The target was peptidase S1 from Marivivens.

Target sequence: MAMSTAASACPDYNQYGAEYRYSGSDLYSARQFSVVAGGDNNLQSCGFKNNSGYVMTAPDFSFDLYKMGGFDVEISVLSNCDAMLLVNDANANWYYDDDSNGQADPKIRISGSDGYLDVWVGTYNGEYCDATLYLETF

Starting minibinder sequence: QNARSSSELIAVRKMARRQGFSEEEVAMFSSAQLATGYEVYVEAHEKTEGEKGSLALVMQAFKATMQAFVEENKKKAKQ

Predicted structure:
Amino acid sequence: MAMSTAASACPDYNQYGAEYRYSGSDLYSARQFSVVAGGDNNLQSCGFKNNSGYVMTAPDFSFDLYKMGGFDVEISVLSNCDAMLLVNDANANWYYDDDSNGQADPKIRISGSDGYLDVWVGTYNGEYCDATLYLETF
Amino acid sequence: QNARSSSELIAVRKMARRQGFSEEEVAMFSSAQLATGYEVYVEAHEKTEGEKGSLALVMQAFKATMQAFVEENKKKAKQ
């Protein structure tokens, strides 16, 4: 059976990741999630020309956030590999971070918004590796 | 929570696309319809806060509301 390679895709926030529901106050203490970082989709082939990494098509997580007014939300990843973080917020804005510039593991801090916060945990080199995602409000 | 910002209305568009409404259907929602959808979403979360499994109920209430607006918009398009 021939595999269709035309199915190469890009991160798609209309697909579901693992779903969780939190208010801003629920996240005062960081929540932790195990994840396998990686994916088959090269961000540079998807219009993210200054952002390197490989992610799944669907988000790894889809956080349904409510009562986020007055909070910032922070998303970070801990891993033993060159992980990167891609986020699409409730307003469909994209955010990216990696540690290629000698910084700590990926971290994104943005204003909290009610709605879906979709998160991909990828790898810089296209490998798969175990990672931990942290989600916390301030 | 009385004002409806453009960010809140944009968030409802993303929610609707996620619930399976087409781009064309979402484009037809008025600001008032989007604001109602946002309030349904917020109110459903408040009523179900802390309850296991209630995310599906939040999204069902939202989806039912937006589906009714799709039908209303279809009727207007036939006039």
């Amino acid at each position: 059976m021939a595999m269709s390679t035309a199915a190469s895709a890009c991160p798609d926030y209309n697909q579901y990741g693992a779903e969780y529901r939190y208010s801003g106050s629920d996240l005062y203490s960081a929540r932790q999630f195990s994840v396998v970082a990686g994916g088959d989709n090269n961000l540079q082939s998807c219009g993210f020309k200054n952002n390197s990494g490989y992610v799944m098509t669907a988000p790894d997580f889809s956080f349904d956030l409510y009562k986020m007014g007055g909070f910032d939300v922070e998303i970070s990843v801990l891993s033993n590999c060159d992980a990167m973080l891609l986020v699409n917020d409730a307003n469909a804005n994209w955010y990216y971070d990696d540690d290629s510039n000698g910084q700590a593991d990926p971290k994104i801090r943005i204003s909290g918004s009610d709605g879906y916060l979709d998160v991909w945990v990828g790898t810089y080199n296209g490998e798969y590796c175990d990672a931990t995602l942290y989600l916390e409000t301030f | 929570q009385n004002a409806r910002s453009s960010s809140e209305l944009i968030a409802v568009r993303k929610m609707a696309r996620r619930q399976g409404f087409s781009e064309e259907e979402v484009a037809m929602f008025s600001s008032a319809q989007l604001a109602t959808g946002y309030e349904v979403y917020v109110e459903a979360h408040e009523k179900t806060e802390g309850e296991k499994g209630s995310l599906a109920l939040v999204m069902q209430a939202f989806k039912a509301t937006m589906q009714a607006f799709v039908e209303e918009n279809k009727k207007k398009a036939k006039q």

Every structure here was modeled, and every binding outcome was predicted rather than measured.

The first step was S54G, in the binder's fourth helix, where serine had hydrogen-bonded to target R21. The variant outperformed the starting design in silico and became the reference, the design on which further mutations were made. Glycine only grazed R21, so the contacts did not explain the gain.

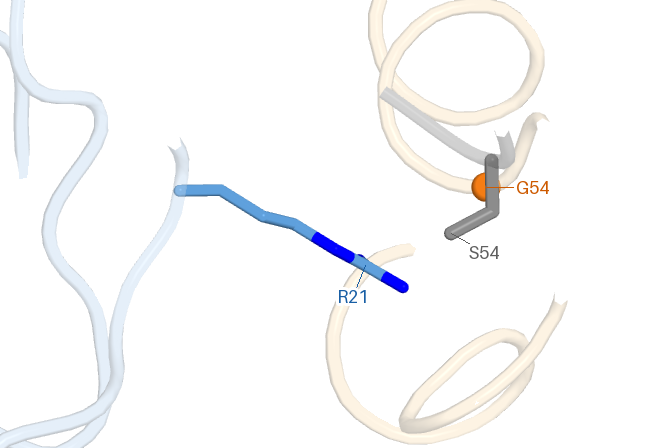
S54G is shown beside target R21, with the old side chain in gray, the new residue in orange and the target in blue. These views use one predicted model apiece and draw its polar contacts as dashes; the text follows the consensus of the predictions, so the two can differ.

Next came S7K+L55T. In helix 1, the backbone of S7 had hydrogen-bonded to target N91, while L55 in helix 4 had rested against target R21 and D64. By the model, this variant was more likely to bind, and both mutations were kept. K7 retained the backbone bond and added packing against N91, and T55 hydrogen-bonded to D64. A hydroxyl may have suited that carboxylate better than leucine did, although neither mutation was tested alone.

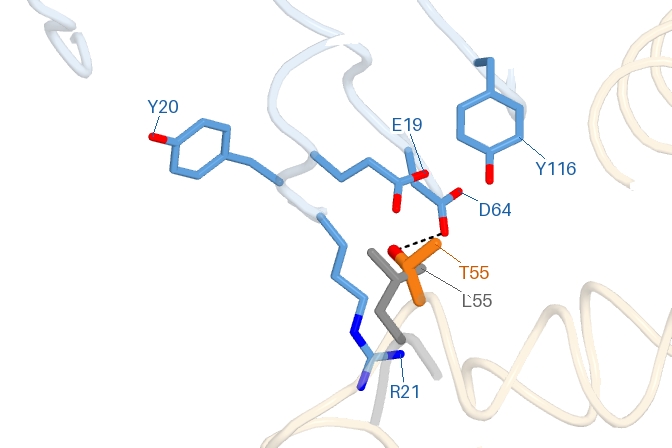
L55T is shown with target E19, Y20, R21, D64 and Y116.

I10D+T48S changed a helix 1 isoleucine that lay against target N91 and a helix 3 threonine that hydrogen-bonded to target R21. The pair underperformed the reference in silico. Both new residues preserved those contacts, but binder Y41 stopped packing against target D64. That loss, or the cost of partly burying an aspartate, may have been responsible.

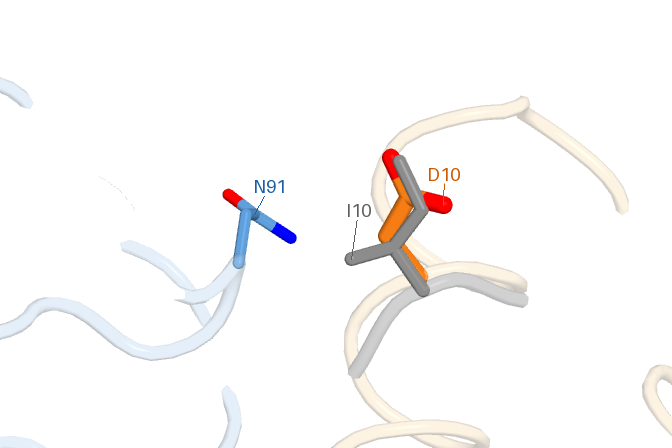
I10D is shown next to target N91.

Y41S replaced a helix 3 tyrosine that packed against target D64 and hydrogen-bonded both to it and to the backbone of target L65 and G115. The model rated the variant far less likely to bind and could not place it reliably on the target. Serine also carries a hydroxyl, but was probably too short to reach the same partners.

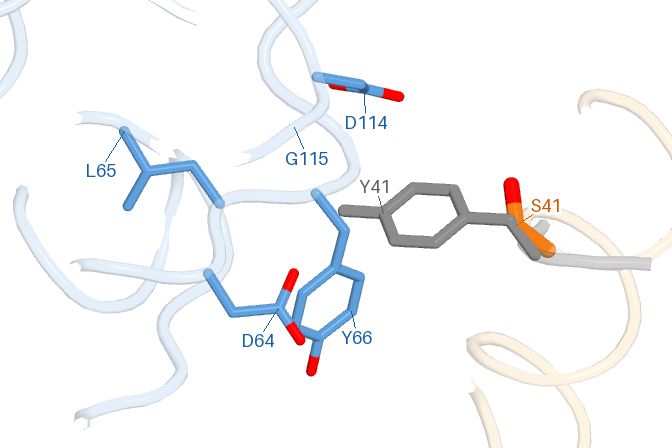
Y41S is shown among target D64, L65, Y66, D114 and G115.

K7G removed the lysine side chain that leaned on target N91, at a position whose backbone also bonded to that residue. The variant performed about as well as the reference in silico, and K7 stayed. Glycine made little contact with N91, and binder K14 lost its packing against target A90, suggesting that these contacts mattered little.

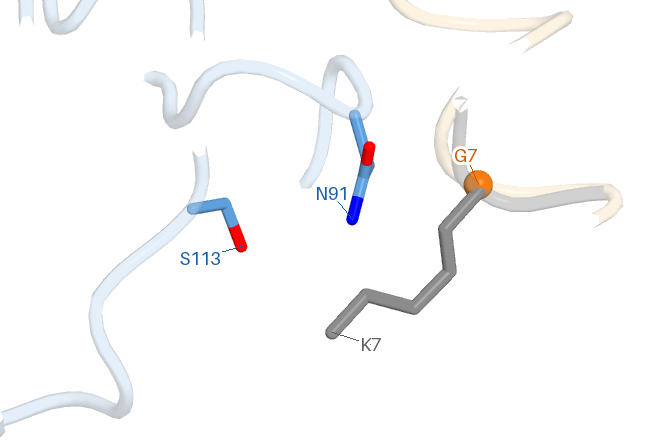
K7G is shown with target N91 and S113.

In the binder loop between helices 3 and 4, E51L replaced a glutamate that only brushed target R21. It underperformed in silico. Yet the leucine's backbone hydrogen-bonded to R21, and binder Y41 gained packing against target G115, so the contacts offered no clear reason for the decline.

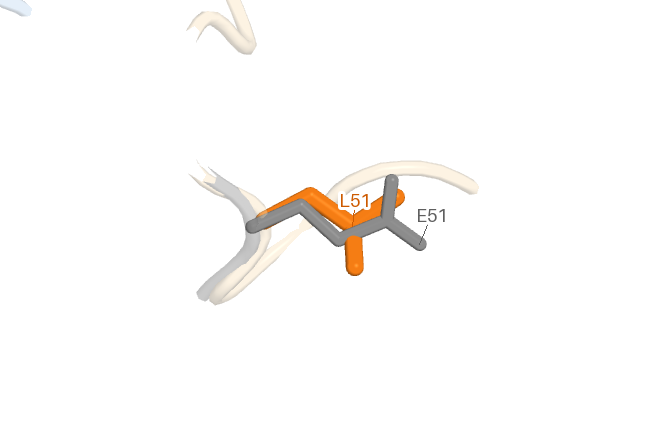
E51L is shown with no target residue near enough to be drawn.

The next step was R17T+H45D. R17 in helix 1 had touched target N14, while H45 in helix 3 had hydrogen-bonded to target R21 and D64 and packed against R21 and Y66. Binding became far less likely, by the model, and no dependable arrangement of the complex emerged. An aspartate facing D64 may have been repelled, though the loss of R17 could also have contributed.

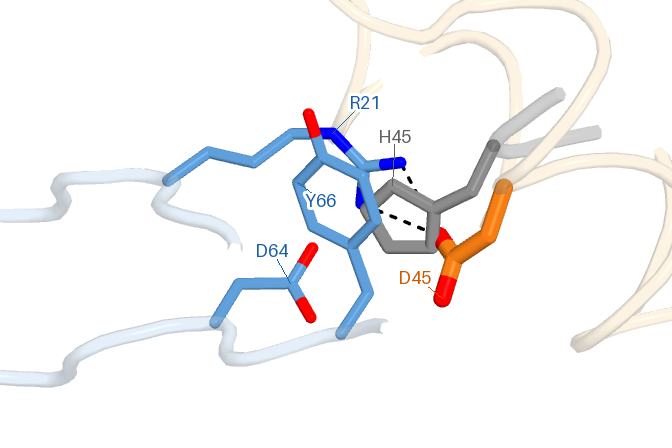
H45D is shown with target R21, D64 and Y66.

E49N altered a loop glutamate that lay against target Y66 and formed a salt bridge with target K67. This single mutation underperformed by a wide margin in silico. Asparagine hydrogen-bonded to Y66 but kept neither original interaction, which suggested that the position needed glutamate's charge, its reach or both.

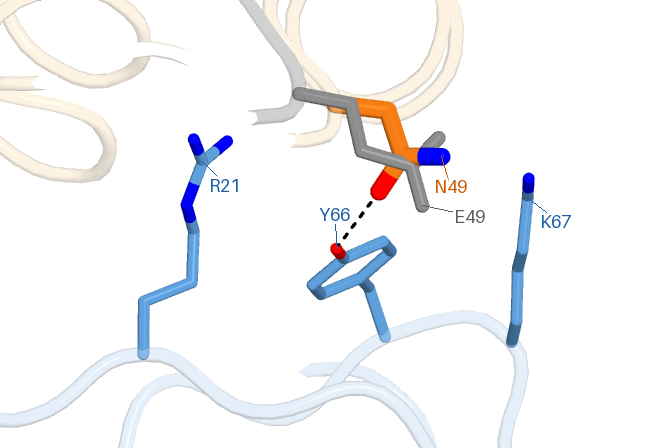
E49N is shown near target R21, Y66 and K67.

Q19W+V58Y introduced aromatic rings into helices 1 and 4. Q19 had hydrogen-bonded to target Y16, and V58 had scarcely reached target R21. By the model, the variant was much less likely to bind. W19 hydrogen-bonded to target Y116, while Y58 packed against R21 and bonded to target D64. Meanwhile, binder Y41 lost its packing against D64, and binder T55 lost its hold on that residue. The added bulk may have displaced better interactions than it supplied.

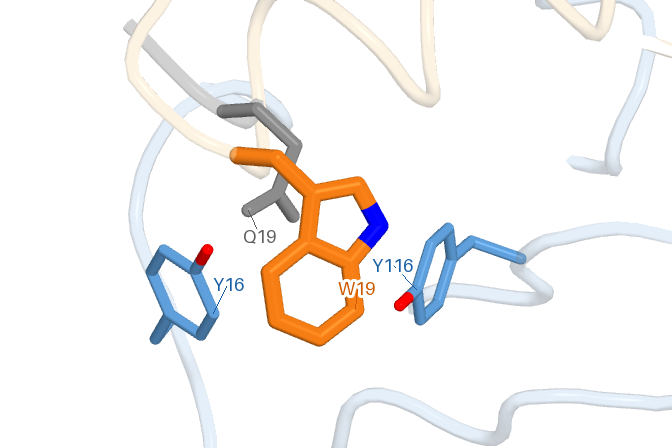
Q19W is shown with target Y16 and Y116.

E46D+E51D shortened two glutamates at the fringe of the interface, E46 of helix 3 near target K67 and E51 near target R21. The result underperformed the reference in silico. D46 formed a salt bridge with K67 and binder H45 gained a backbone bond to R21, but binder E49 lost its packing against target Y66 and binder Q19 its bond to target Y16. The gains apparently did not offset the disturbance.

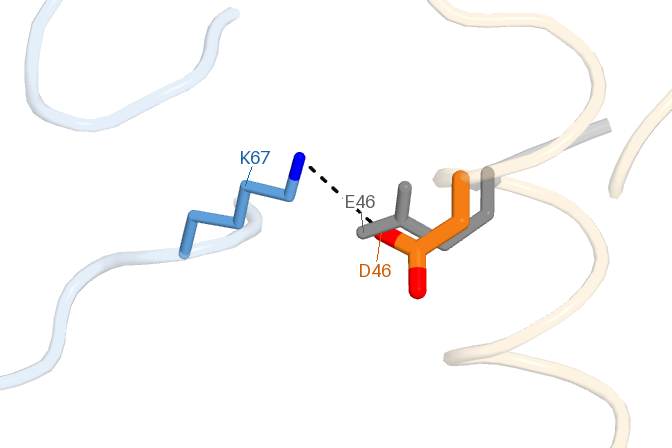
E46D is shown beside target K67.

R18K+M59K followed. In helix 1, R18 had formed a salt bridge with target D118, hydrogen bonds with target Y13 and Y16, and packing contacts with Y16 and Y116. M59 in helix 4 had also rested on Y116. This variant outperformed the reference in silico and replaced it. K18 kept the salt bridge and aromatic packing, bonded to the backbone of target Y13 and Q15, and touched N14. K59 lay against Y16 and formed a salt bridge with target E19. The lysines plausibly suited this acidic, aromatic patch, though their contributions were not separated. The gain came even as binder Q19 lost its bond to Y16 and binder T55 its contacts with target D64.

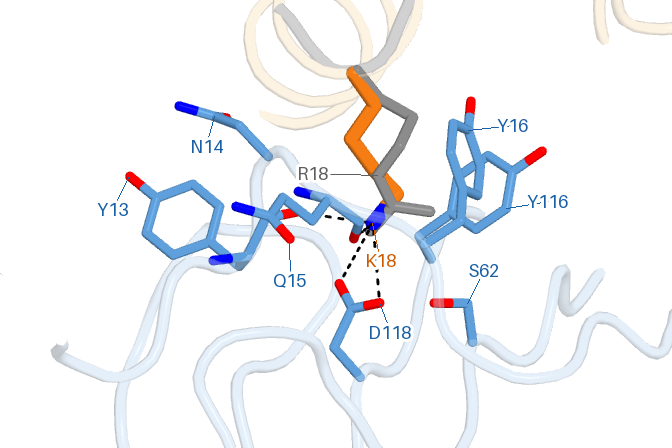
R18K is shown among target Y13, N14, Q15, Y16, Y116 and D118.

On the new reference, K18A+E51A trimmed both the lysine paired with target D118 and the loop glutamate at the edge of target R21. The model found this design less likely to bind. A18 still touched target Y16 and Y116, and A51 remained marginal. The missing salt bridge and hydrogen bonds at position 18 were a likely cause, although earlier variants that replaced E51 had also fallen behind.

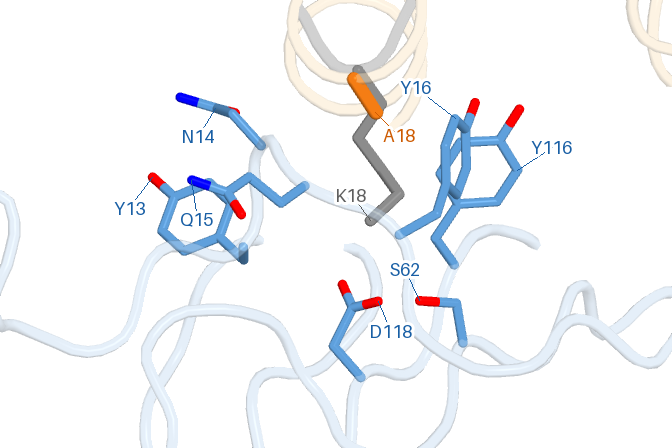
K18A is shown with target Y13, Q15, Y16, Y116 and D118.

T48Y+E49I changed neighboring binder residues, the threonine bonded to target R21 and the glutamate that engaged target Y66 and K67. In silico, it underperformed heavily. Y48 kept only the backbone bond to R21, and I49 hardly met Y66 or K67. Binder E46 picked up a salt bridge to K67, apparently an inadequate substitute. The result echoed E49N, though T48Y may have added to the cost.

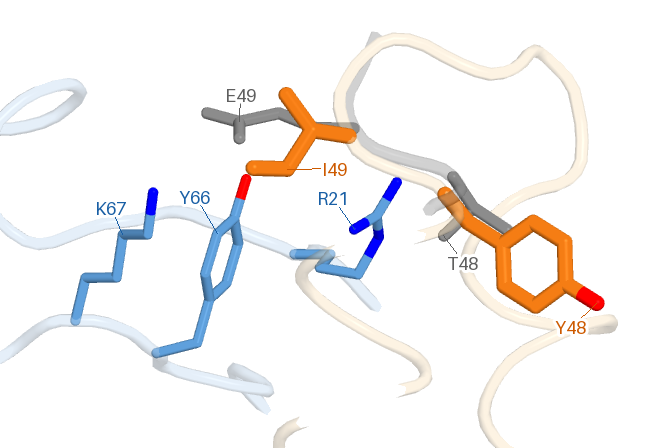
T48Y+E49I is shown with target R21, Y66 and K67.

K18R+Y41W restored arginine opposite target D118 and replaced the tyrosine bonded to target D64, L65 and G115. The variant was far less likely to bind, according to the model. R18 kept the salt bridge and bonded to target S62. W41 packed against target D64, Y66, D114 and G115 but made none of tyrosine's hydrogen bonds. Since earlier references had carried R18, tryptophan was the likelier cause.

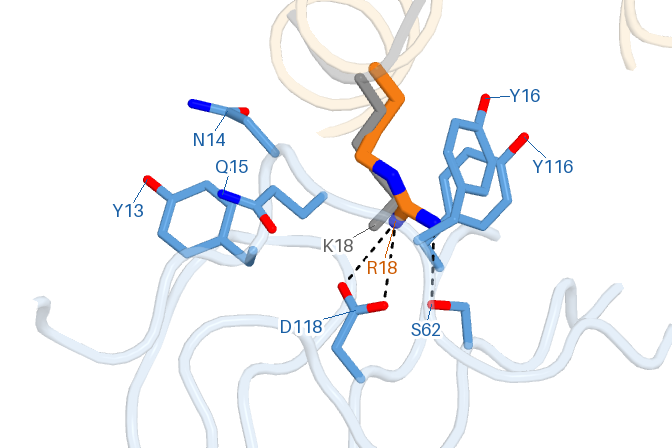
K18R is shown with target N14, Y16, S62, Y116 and D118.

A11S+K14I lay in helix 1, where A11 had rested on target A90. K14 had packed against target Y13 and A90, formed a salt bridge with D118, and hydrogen-bonded to the N88 side chain and the backbone of N88, D89 and Y116. The pair underperformed in silico. S11 bonded to the backbone of target D114, while I14 merely packed against target Y13 and A92. Losing lysine's ammonium group probably left an oxygen-rich site without a partner.

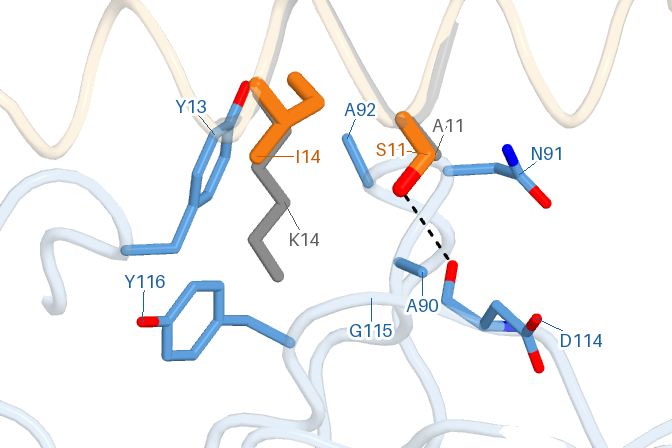
A11S+K14I is shown with target Y13, A90, A92, D114 and Y116.

A11G+Y41Q removed the methyl group against target A90 and exchanged the tyrosine that reached target D64, L65 and G115. By the model, the likelihood of binding fell sharply. G11 only skimmed target A90 and N91, and Q41 found no lasting partner. Flexible glutamine probably could not stand in for a hydroxyl held on a rigid ring, and glycine may also have loosened helix 1.

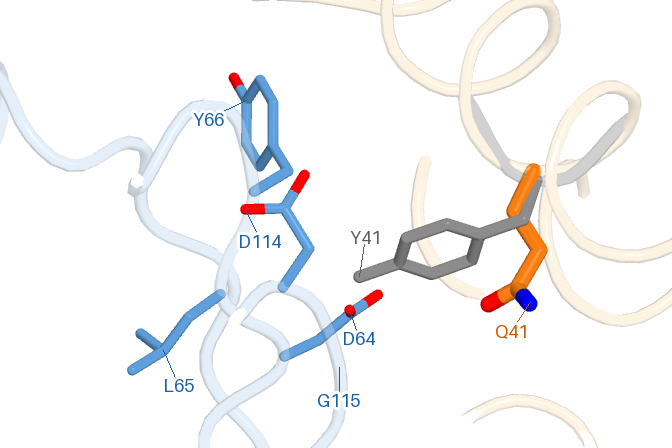
Y41Q is shown among target D64, L65, Y66, D114 and G115.

K14S+K18I replaced both binder lysines that paired with target D118 and bonded to the nearby target backbone. It greatly underperformed the reference in silico, and its position on the target was left uncertain. Neither new side chain carried a charge, so helix 1 had probably lost its main polar anchor.

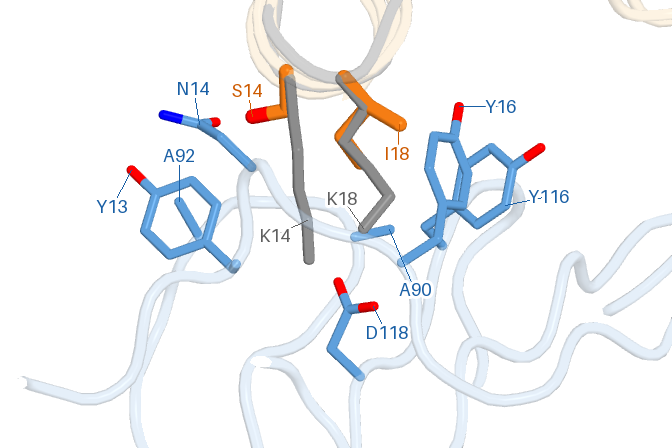
K14S+K18I is shown superimposed on the reference's pose, with target Y13, Y16, A90, Y116 and D118.

K14H+T55Q changed the lysine held by target N88, D89, Y116 and D118, along with a threonine that by then only brushed target E19 and R21. The model judged binding much less likely. H14 packed against target Y13, A90 and A92 without lysine's polar bonds, while Q55 touched R21 and bonded to target D64 and Y116. Histidine, shorter and mostly neutral, was plausibly a poor match for the site, though its effect was not isolated.

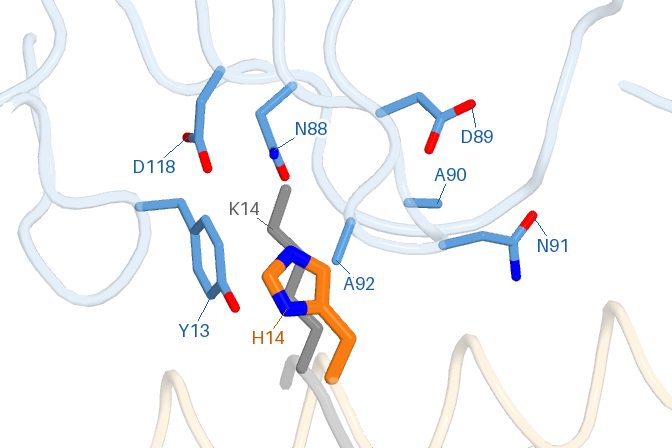
K14H is shown with target Y13, N88, D89, A90, A92 and D118.

A11Y+E49Y put tyrosines in place of the alanine against target A90 and the glutamate at target Y66 and K67. This design underperformed severely in silico, and the model settled on no trustworthy binding geometry. Crowding at position 11 and the loss of charge at position 49 were both plausible reasons.

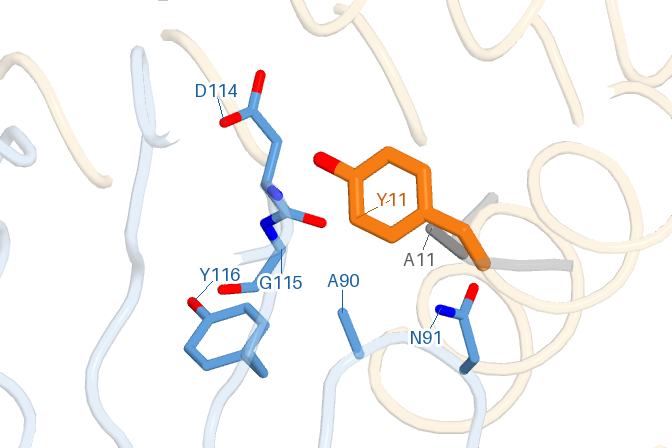
A11Y is shown with target A90, N91, D114, G115 and Y116.

The best design overall carried S7K+R18K+S54G+L55T+M59K. It far outperformed the starting design in silico, and its interface was predicted with confidence.

Final sequence: QNARSSKELIAVRKMARKQGFSEEEVAMFSSAQLATGYEVYVEAHEKTEGEKGGTALVKQAFKATMQAFVEENKKKAKQ

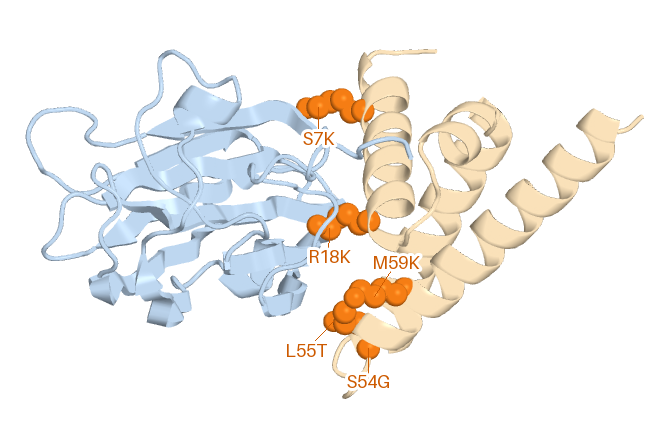
The whole final complex is shown with the target in pale blue, the binder in pale orange and the side chains that differ from the start as orange spheres.

Taken together, the predictions favored a binder that met this target with well-placed charges and hydrogen bonds. On helix 1, they favored lysines at positions 14 and 18, both reaching target D118 and the surrounding backbone, with a small alanine at position 11 against target A90. On helix 3, they favored tyrosine at position 41, bonded to target D64 and the backbone of L65 and G115; every variant that replaced it fared far worse. Binder H45 and T48 held target R21, although each was changed only alongside another mutation. The following loop did best with glutamate at position 49, spanning target Y66 and K67, and with E51 left alone. On helix 4, the preferred design had glycine at 54, threonine at 55 and a lysine at 59 facing target E19, the latter two each adopted as part of a pair.

Binder position 7 tolerated the loss of its side chain, but the predictions disfavored designs that removed the charge at 14, 18 or 49, put aspartate at 10 or 45, or added large aromatic rings at 11, 19, 48 or 58, with most of that evidence coming from paired mutations. In the models, extra packing or a new hydrogen bond elsewhere did not make up for losing the polar interactions of binder K14, Y41 or E49.